Scientist: The target is a sugar kinase from an unclassified Romboutsia, possibly just one domain: MSEANNKKVLGFGEVMLRLIPPNNKKIIQSNSFEAIYGGGEANVIASLSCFGHKTKFATKLPDNSLGDKVIRDLKGFDIDTSSVVRGEGRLGIYFSEIGHGYRSTEVIYDRKYSAISMANKEEFDIKSMLKDVSLVHMSGITPALSKELYNLVIDIAKHCKENGILVSLDSNYRAKLWSLEEAKGFLEKVLPYVDIAFLGKL

The starting binder is a nanobody: QVQLQESGGGLVQAGGSLRLSCKASGIDIKYLLMTWYRQAPGKERELVALISTDDDTITVDSVKGRFTISRDNVQNTVYLEMNNLKPEDTAVYYCNAFDSSRGAFYWGQGTQVTVSS

Here is the predicted structure of the unmutated complex.
């Protein structure tokens, strides 16, 4: 067995509650919603788990029933949640319509001031988080959420470089979160530590 | 104690304008999903417009282009600017807040809007 087969792939980022109108309804038409987890980094990790990789996810969730729901959903994919931090705050939420035929679709974000976006980087024990990890996956969304998370992403990448852990990064630019200049500035700082890059349209 | 207080309703001629306000106390609206609903006599309450913590908005098709939801987090107030009012806009308008950190909904008492033809 290779060393990589004994270790986990870690994702780090925000996990949100995704609310989907049932029966292809518009958000404004629906009295109910199907609830699942959502988040770019978490979706990648869930996919890897489905392909048989050992996986882990780190984030911060509110200490309430919505945070419990996210943990339950991640565990349902056999994702190791031991490095999830719990505390005060709200869970980020987004509403998304499923497109069908000629209908336009809408996505409504309700994610400002989430527990993870307001977290201090010292709430995360990087050494403990990465102990049994061979690859870390992150994206450009997370450093755009706050200065603390910007610095934490860089610190994680540096620790990985120092300890032979591979770093995967999806640039994942979001104009609503920060400017293109800020995103490019981040990439210049982090790319020296990145082994696998997904640098779509920047 | 959380309270929402609507104001700014009244009688207006068709084609006129009104600005509704929803002042919150006991909670900070910057953390909340804020919604305007309305209920006409004999009809079910319907969503009119919402604004998220990210300032993403939805407006129902019948009022799109005429009504605008906004918020002032410093004044702790949500607004509904209503232009080119029509008799079918006559209803009681309600402010609603959703606090996802507590799983709680809050409702105002409503304010009457009457549009004469």
């Amino acid at each position: 067995m290779s060393e990589a087969n004994n270790k986990k792939v870690l994702g780090f980022g925000e996990v949100m509650l995704r609310l989907i109108p049932p029966n292809n309804k518009k958000i404004i038409q629906s009295n109910s919603f199907e609830a699942i987890y959502g988040g770019g980094e978490a979706n990648v990790i869930a996919s890897l788990s489905c392909f048989g990789h050992k996986t882990k996810f780190a984030t911060k969730l509110p200490d309430n029933s919505l945070g419990d729901k996210v943990i339950r959903d991640l565990k349902g994919f056999d994702i190791d949640t031991s490095s999830v931090v719990r505390g005060e705050g709200r869970l980020g939420i987004y509403f998304s319509e499923i497109g069908h035929g000629y209908r336009s679709t809408e996505v409504i974000y309700d994610r400002k001031y989430s527990a993870i976006s307001m977290a201090n980087k010292e709430e995360f024990d990087i050494k403990s988080m990465l102990k049994d990890v061979s690859l870390v996956h992150m994206s450009g969304i997370t450093p755009a959420l706050s200065k603390e998370l910007y610095n934490l992403v860089i610190d994680i990448a540096k620790h990985c470089k120092e300890n032979g852990i591979l770093v995967s990064l999806d640039s994942n630019y979001r104009a609503k979160l920060w400017s293109l200049e800020e995103a490019k500035g981040f990439l210049e700082k982090v790319l020296p530590y990145v082994d696998i890059a997904f640098l779509g349209k920047l | 104690q959380v309270q929402l207080q609507e104001s700014g309703g009244g009688l207006v001629q068709a084609g006129g304008s009104l600005r509704l306000s929803c002042k919150a106390s006991g909670i900070d609206i910057k953390y909340l999903l804020m919604t305007w609903y309305r209920q006409a006599p004999g009809k079910e309450r319907e969503l009119v417009a919402l604004i998220s913590t990210d300032d993403d908005t939805i407006t129902v098709d019948s009022v799109k282009g005429r009504f605008t939801i906004s918020r002032d987090n410093v004044q702790n107030t949500v607004y509904l600017e209503m232009n080119n009012l029509k008799p079918e806009d006559t209803a009681v308008y309600y402010c609603n807040a959703f606090d996802s950190s507590r799983g709680a909904f809050y409702w105002g008492q409503g304010t009457q809007v009457t549009v004469s033809s």

Where do they meet?

Colleague: At a site spanning the target's helical I27, I28 and L66, strand residues I93, F95 and I108 to D110, and loops carrying N64, R90 and R111 to Y113. Numbering is sequential, without an antibody scheme. I'll give binder residues by position and target residues by letter and number. All structures and binding outcomes here are computed, not measured.

Scientist: The first step is L to R at position 33, in CDR1, where leucine rests against F95. Does the prediction favor it?

Colleague: It strongly disfavors it, and no reliable pose emerges. A long, charged side chain probably suits that aromatic contact poorly.

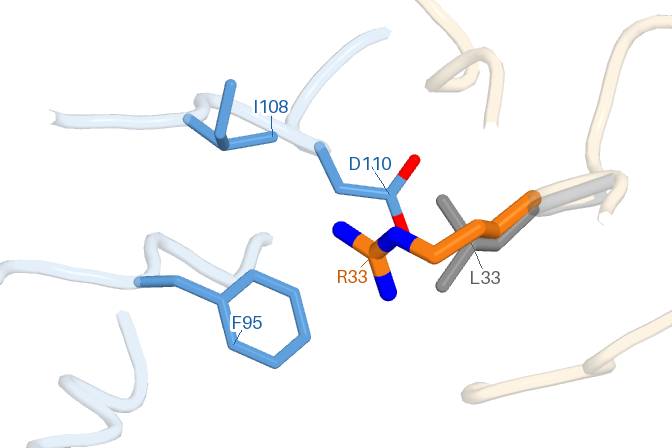
L to R at position 33 on the earlier pose, near F95, I108 and D110, with the old side chain gray, the new orange and target residues blue. These views use one predicted model apiece and draw its polar contacts as dashes; the discussion ignores those that don't recur across predictions.

Scientist: Next, I to L at position 58 in CDR2, and S to T at position 100 in CDR3. Isoleucine touches I27, I28 and I108; serine hydrogen-bonds to R90. Is predicted binding gained or reduced?

Colleague: Gained, so this becomes the working design. Leucine keeps the same partners. Threonine keeps the R90 bond, adds hydrogen bonds involving the backbone with N64 and L91, and nestles against L66, L91 and I93. Its extra methyl may help, but the replacements can't be credited separately.

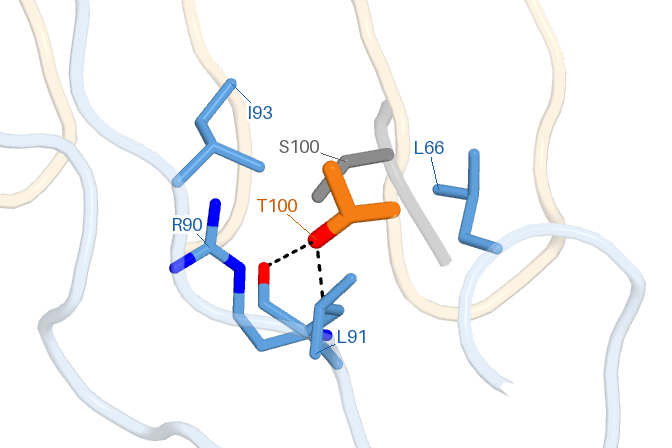
S to T at position 100, with L66, R90, L91 and I93.

Scientist: Now L to F at position 58, on that isoleucine patch, with S to Q at position 101, whose serine touches R90 and bonds to N64 through its backbone. Beneficial, detrimental or neutral?

Colleague: Detrimental, as modelled. Phenylalanine trades I27 for E106, glutamine adds G89, and positions 54 and 56 lose packing against the target strand. Either larger side chain might displace CDR2.

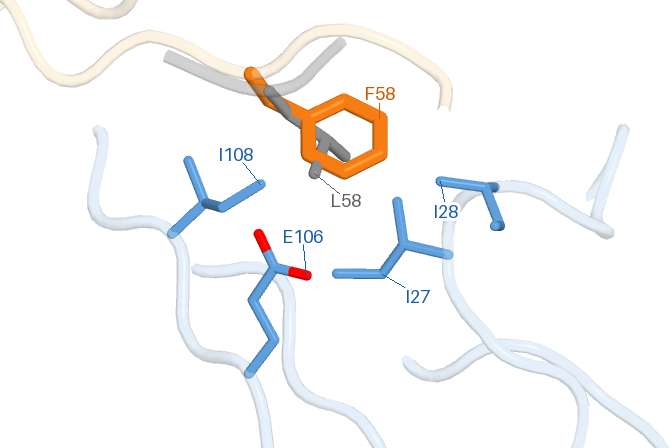
L to F at position 58, with I27, I28, E106 and I108.

Scientist: Would L to G at position 33 plus L to P at position 58 beat the working design? The first leucine now touches F95 and D110, the second the three isoleucines.

Colleague: Probably not; it's predicted to fall far short, without a dependable pose. Glycine removes a packing side chain and proline constrains the backbone, and either could be responsible.

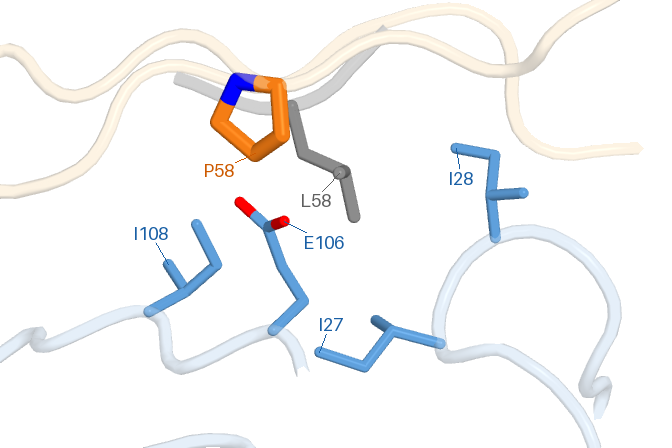
L to P at position 58 on the earlier pose, near I27, I28, E106 and I108.

Scientist: In CDR3, what's the computed outcome of F to V at position 98, where the ring meets L66 and I93?

Colleague: A reduction in binding. Valine makes no consistent target contact, presumably because it's too short to reach that hydrophobic pair.

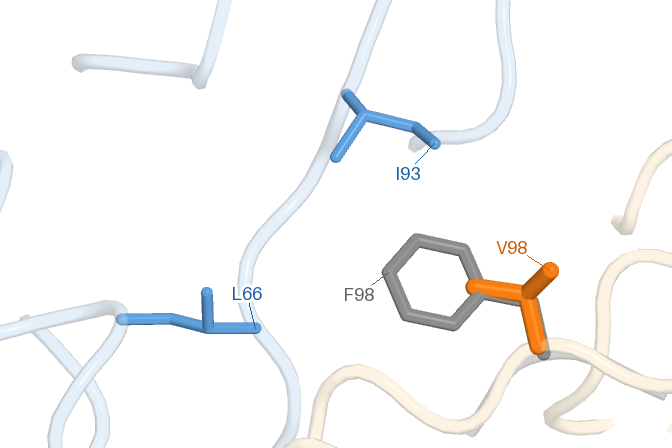
F to V at position 98, with L66 and I93.

Scientist: Take D to Y at position 54 with D to T at position 56. The first aspartate touches Y109 and hydrogen-bonds to the R111 and K112 backbone; the second touches I108 and bonds to the Y109 backbone. Is predicted binding impaired?

Colleague: Yes, severely, with no trustworthy pose. Position 54 sits near the like-charged D110, but any relief from repulsion may be outweighed by disrupting the pair's hydrogen bonds.

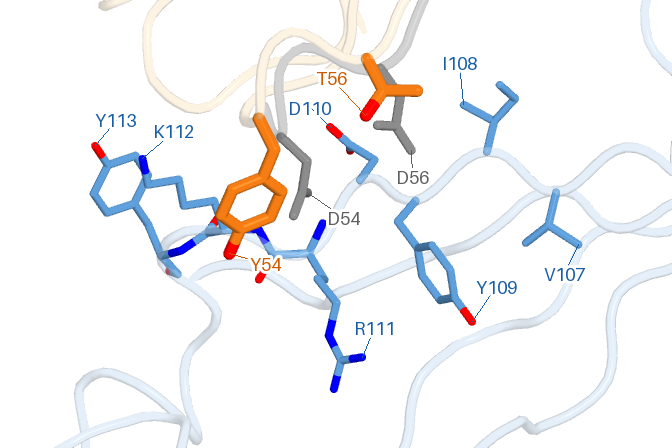
D to Y at position 54 and D to T at position 56 on the earlier pose, beside V107 through Y113.

Scientist: Consider T to Y at position 100, where threonine combines hydrogen bonds with packing on L66, L91 and I93. Favorable or unfavorable?

Colleague: Very unfavorable in the prediction, and the pose becomes uncertain. Tyrosine has a hydroxyl too, but its ring probably can't fit where threonine does.

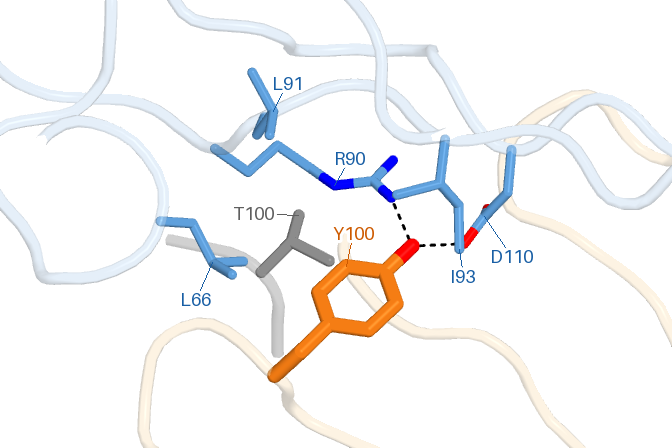
T to Y at position 100, with L66, R90, L91, I93 and D110.

Scientist: Then L to F at position 33, against F95 and D110, with L to I at position 58, on the isoleucine patch. Is binding expected to rise or fall?

Colleague: To fall sharply, with no convincing pose. The starting design accommodates isoleucine at 58, so I suspect crowding at 33, though this step doesn't isolate it.

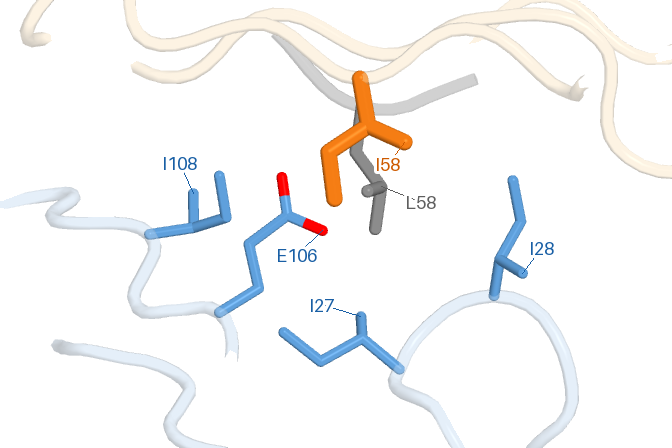
L to I at position 58, with I27, I28, E106 and I108.

Scientist: How would you label T to E at position 53? This CDR2 threonine hydrogen-bonds to R90, D110 and the backbone of R111 and K112.

Colleague: Strongly detrimental by prediction; the pose is unresolved. Despite the basic neighbors, a longer, negative side chain likely disrupts that network and repels D110.

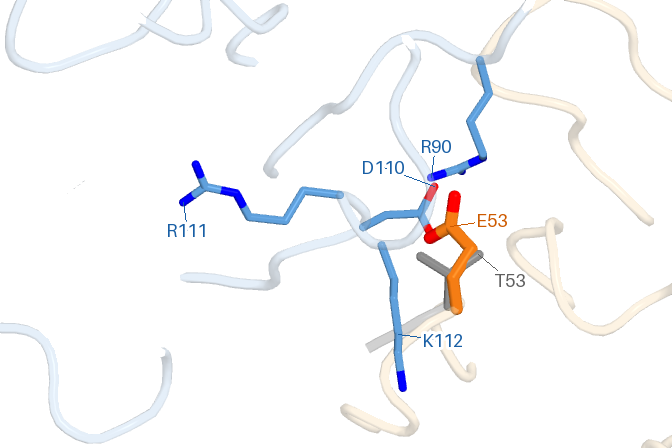
T to E at position 53 on the earlier pose, near R90, D110, R111 and K112.

Scientist: Would Y to L at position 31 outdo the working design? That CDR1 tyrosine leans on Y113, and its backbone bonds to R90.

Colleague: Probably not; they're predicted to be about even, so tyrosine stays. Leucine preserves both contacts and also packs against R90, suggesting the ring is dispensable.

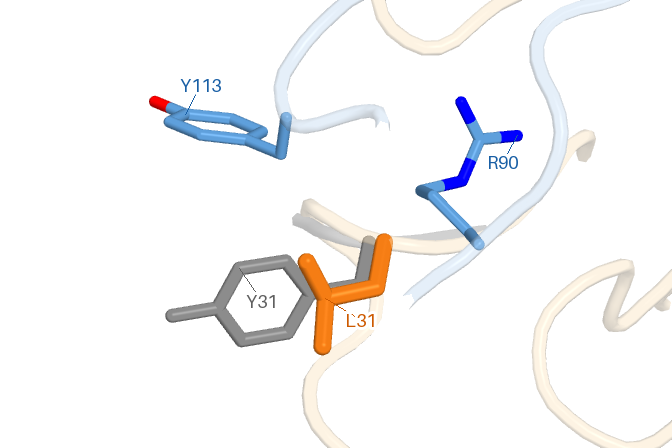
Y to L at position 31, with R90 and Y113.

Scientist: What comes of S to D at position 101, where serine touches R90 and its backbone bonds to N64?

Colleague: A large reduction in predicted binding. Aspartate keeps both contacts, so they don't explain it. A nearby arginine doesn't guarantee that an acid will help.

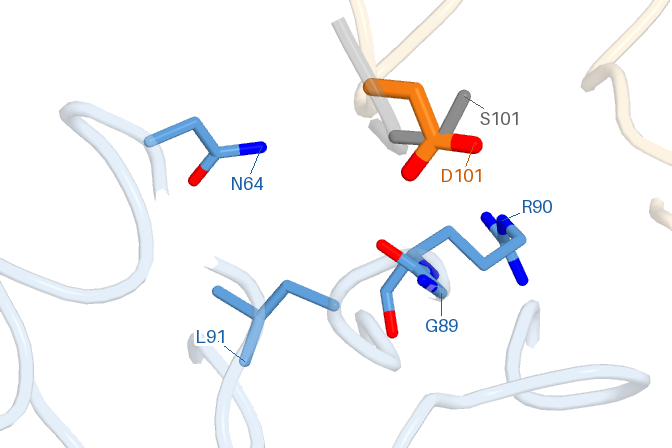
S to D at position 101, with N64, G89, R90 and L91.

Scientist: From that same serine, does S to G at position 101 impair binding?

Colleague: No, it's predicted to enhance it, and glycine joins the working design. The R90 packing goes, the N64 bond remains, and the binder's position 61 aspartate gains a salt bridge to K26. With glutamine and aspartate both appearing in poorer designs, this spot may prefer minimal bulk or a flexible backbone.

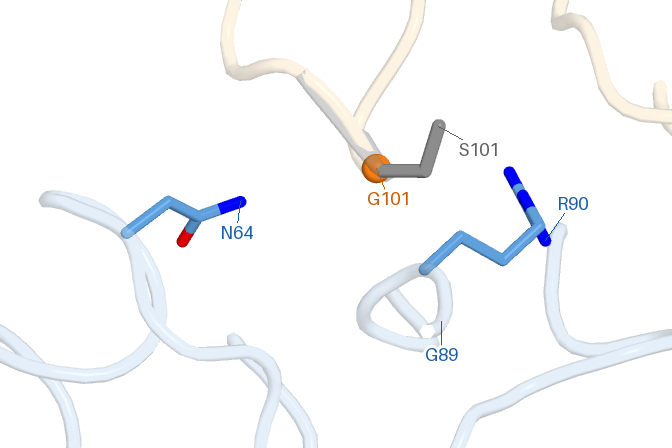
S to G at position 101, with N64, G89 and R90.

Scientist: What about L to F at position 58 alone? Leucine currently touches I27, E106 and I108.

Colleague: The prediction disfavors it. Phenylalanine contacts I27, I28 and I108, and position 44 gains a hydrogen bond to N31. But position 47 loses I28, position 53 its R111 bond, and position 54 its Y109 packing. The ring probably nudges the binder out of place.

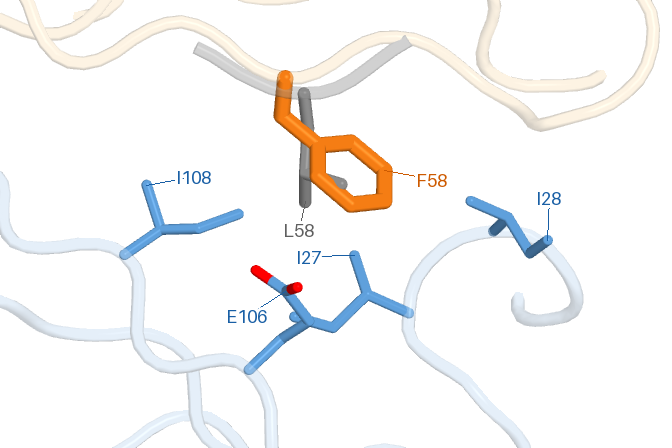
L to F at position 58, with I27, I28, E106 and I108.

Scientist: In CDR2, take L to I at position 50, which only grazes I108, with D to L at position 54, which bonds to the R111 and K112 backbone. Gain or loss?

Colleague: A large predicted loss, with no credible pose. Leucine's side chain can't accept those hydrogen bonds, a plausible cause, although position 50 may contribute.

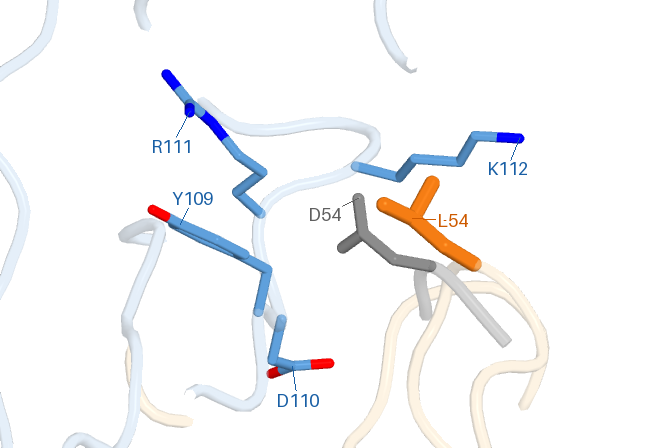
D to L at position 54 on the earlier pose, near Y109 through K112.

Scientist: Which label fits G to A at position 103, a CDR3 glycine that just brushes N64 and L66?

Colleague: Beneficial in the prediction, so the working design takes alanine. It packs against both residues, its methyl probably filling a small gap, and position 30 regains contact with Y113.

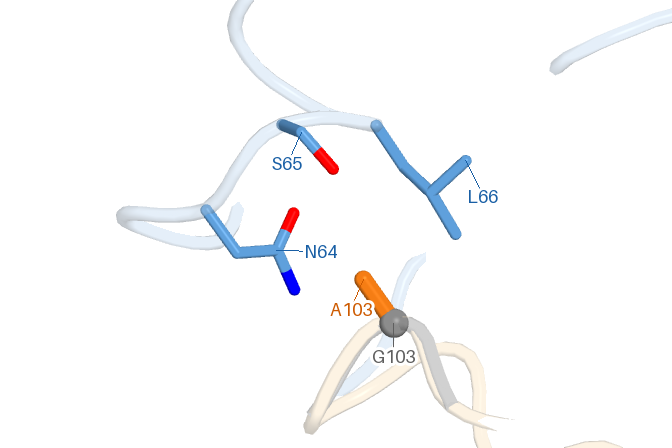
G to A at position 103, with N64, S65 and L66.

Scientist: Would T to I at position 100 bind better? Threonine there packs against L66, L91 and I93 and hydrogen-bonds to N64 and L91.

Colleague: Probably not; it's expected to fall far short, with no settled pose. Isoleucine is similarly branched but larger and lacks the hydroxyl. Together with tyrosine, that suggests the site needs something both small and polar.

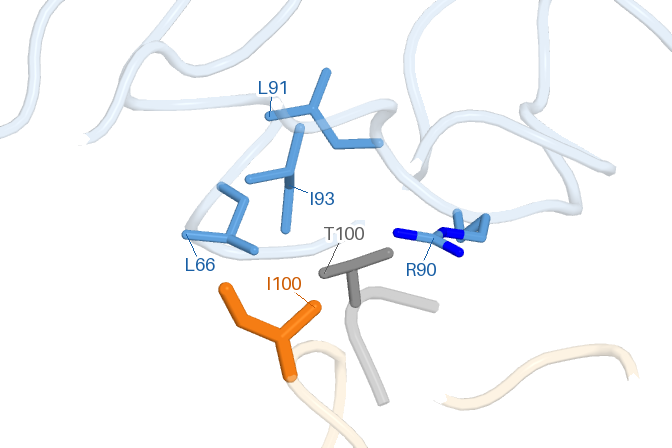
T to I at position 100, with L66, R90, L91 and I93.

Scientist: Which design is best overall?

Colleague: The one carrying leucine at 58, threonine at 100, glycine at 101 and alanine at 103: QVQLQESGGGLVQAGGSLRLSCKASGIDIKYLLMTWYRQAPGKERELVALISTDDDTLTVDSVKGRFTISRDNVQNTVYLEMNNLKPEDTAVYYCNAFDTGRAAFYWGQGTQVTVSS

It's predicted to bind far better than the start, with moderate confidence in its interface.

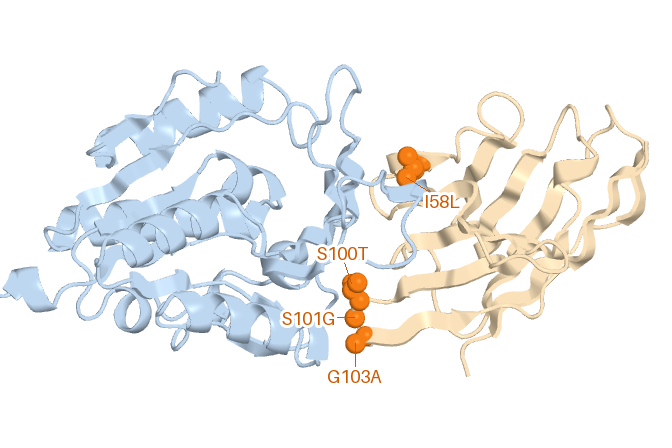
The final complex, with the target pale blue, the binder pale orange and changed side chains as orange spheres.

Scientist: So what does this target want from a binder?

Colleague: The predictions favor a compact polar CDR2 along Y109 to K112: serine at 52, threonine at 53 and aspartates at 54 and 56, the last pairing with K176. Around it they favor fitted hydrophobic contacts: leucine at 33 against F95, leucine at 58 on the isoleucine patch, and phenylalanine at 98 reaching L66 and I93. CDR3 does best with small residues near N64: threonine at 100, glycine at 101 and alanine at 103. Position 31 accepts tyrosine or leucine.

They argue against new charges at 33, 53 or 101, a ring at 58, larger side chains at 100, and shortening 98. Replacing the CDR2 aspartates also looks risky, though that evidence comes only from paired replacements.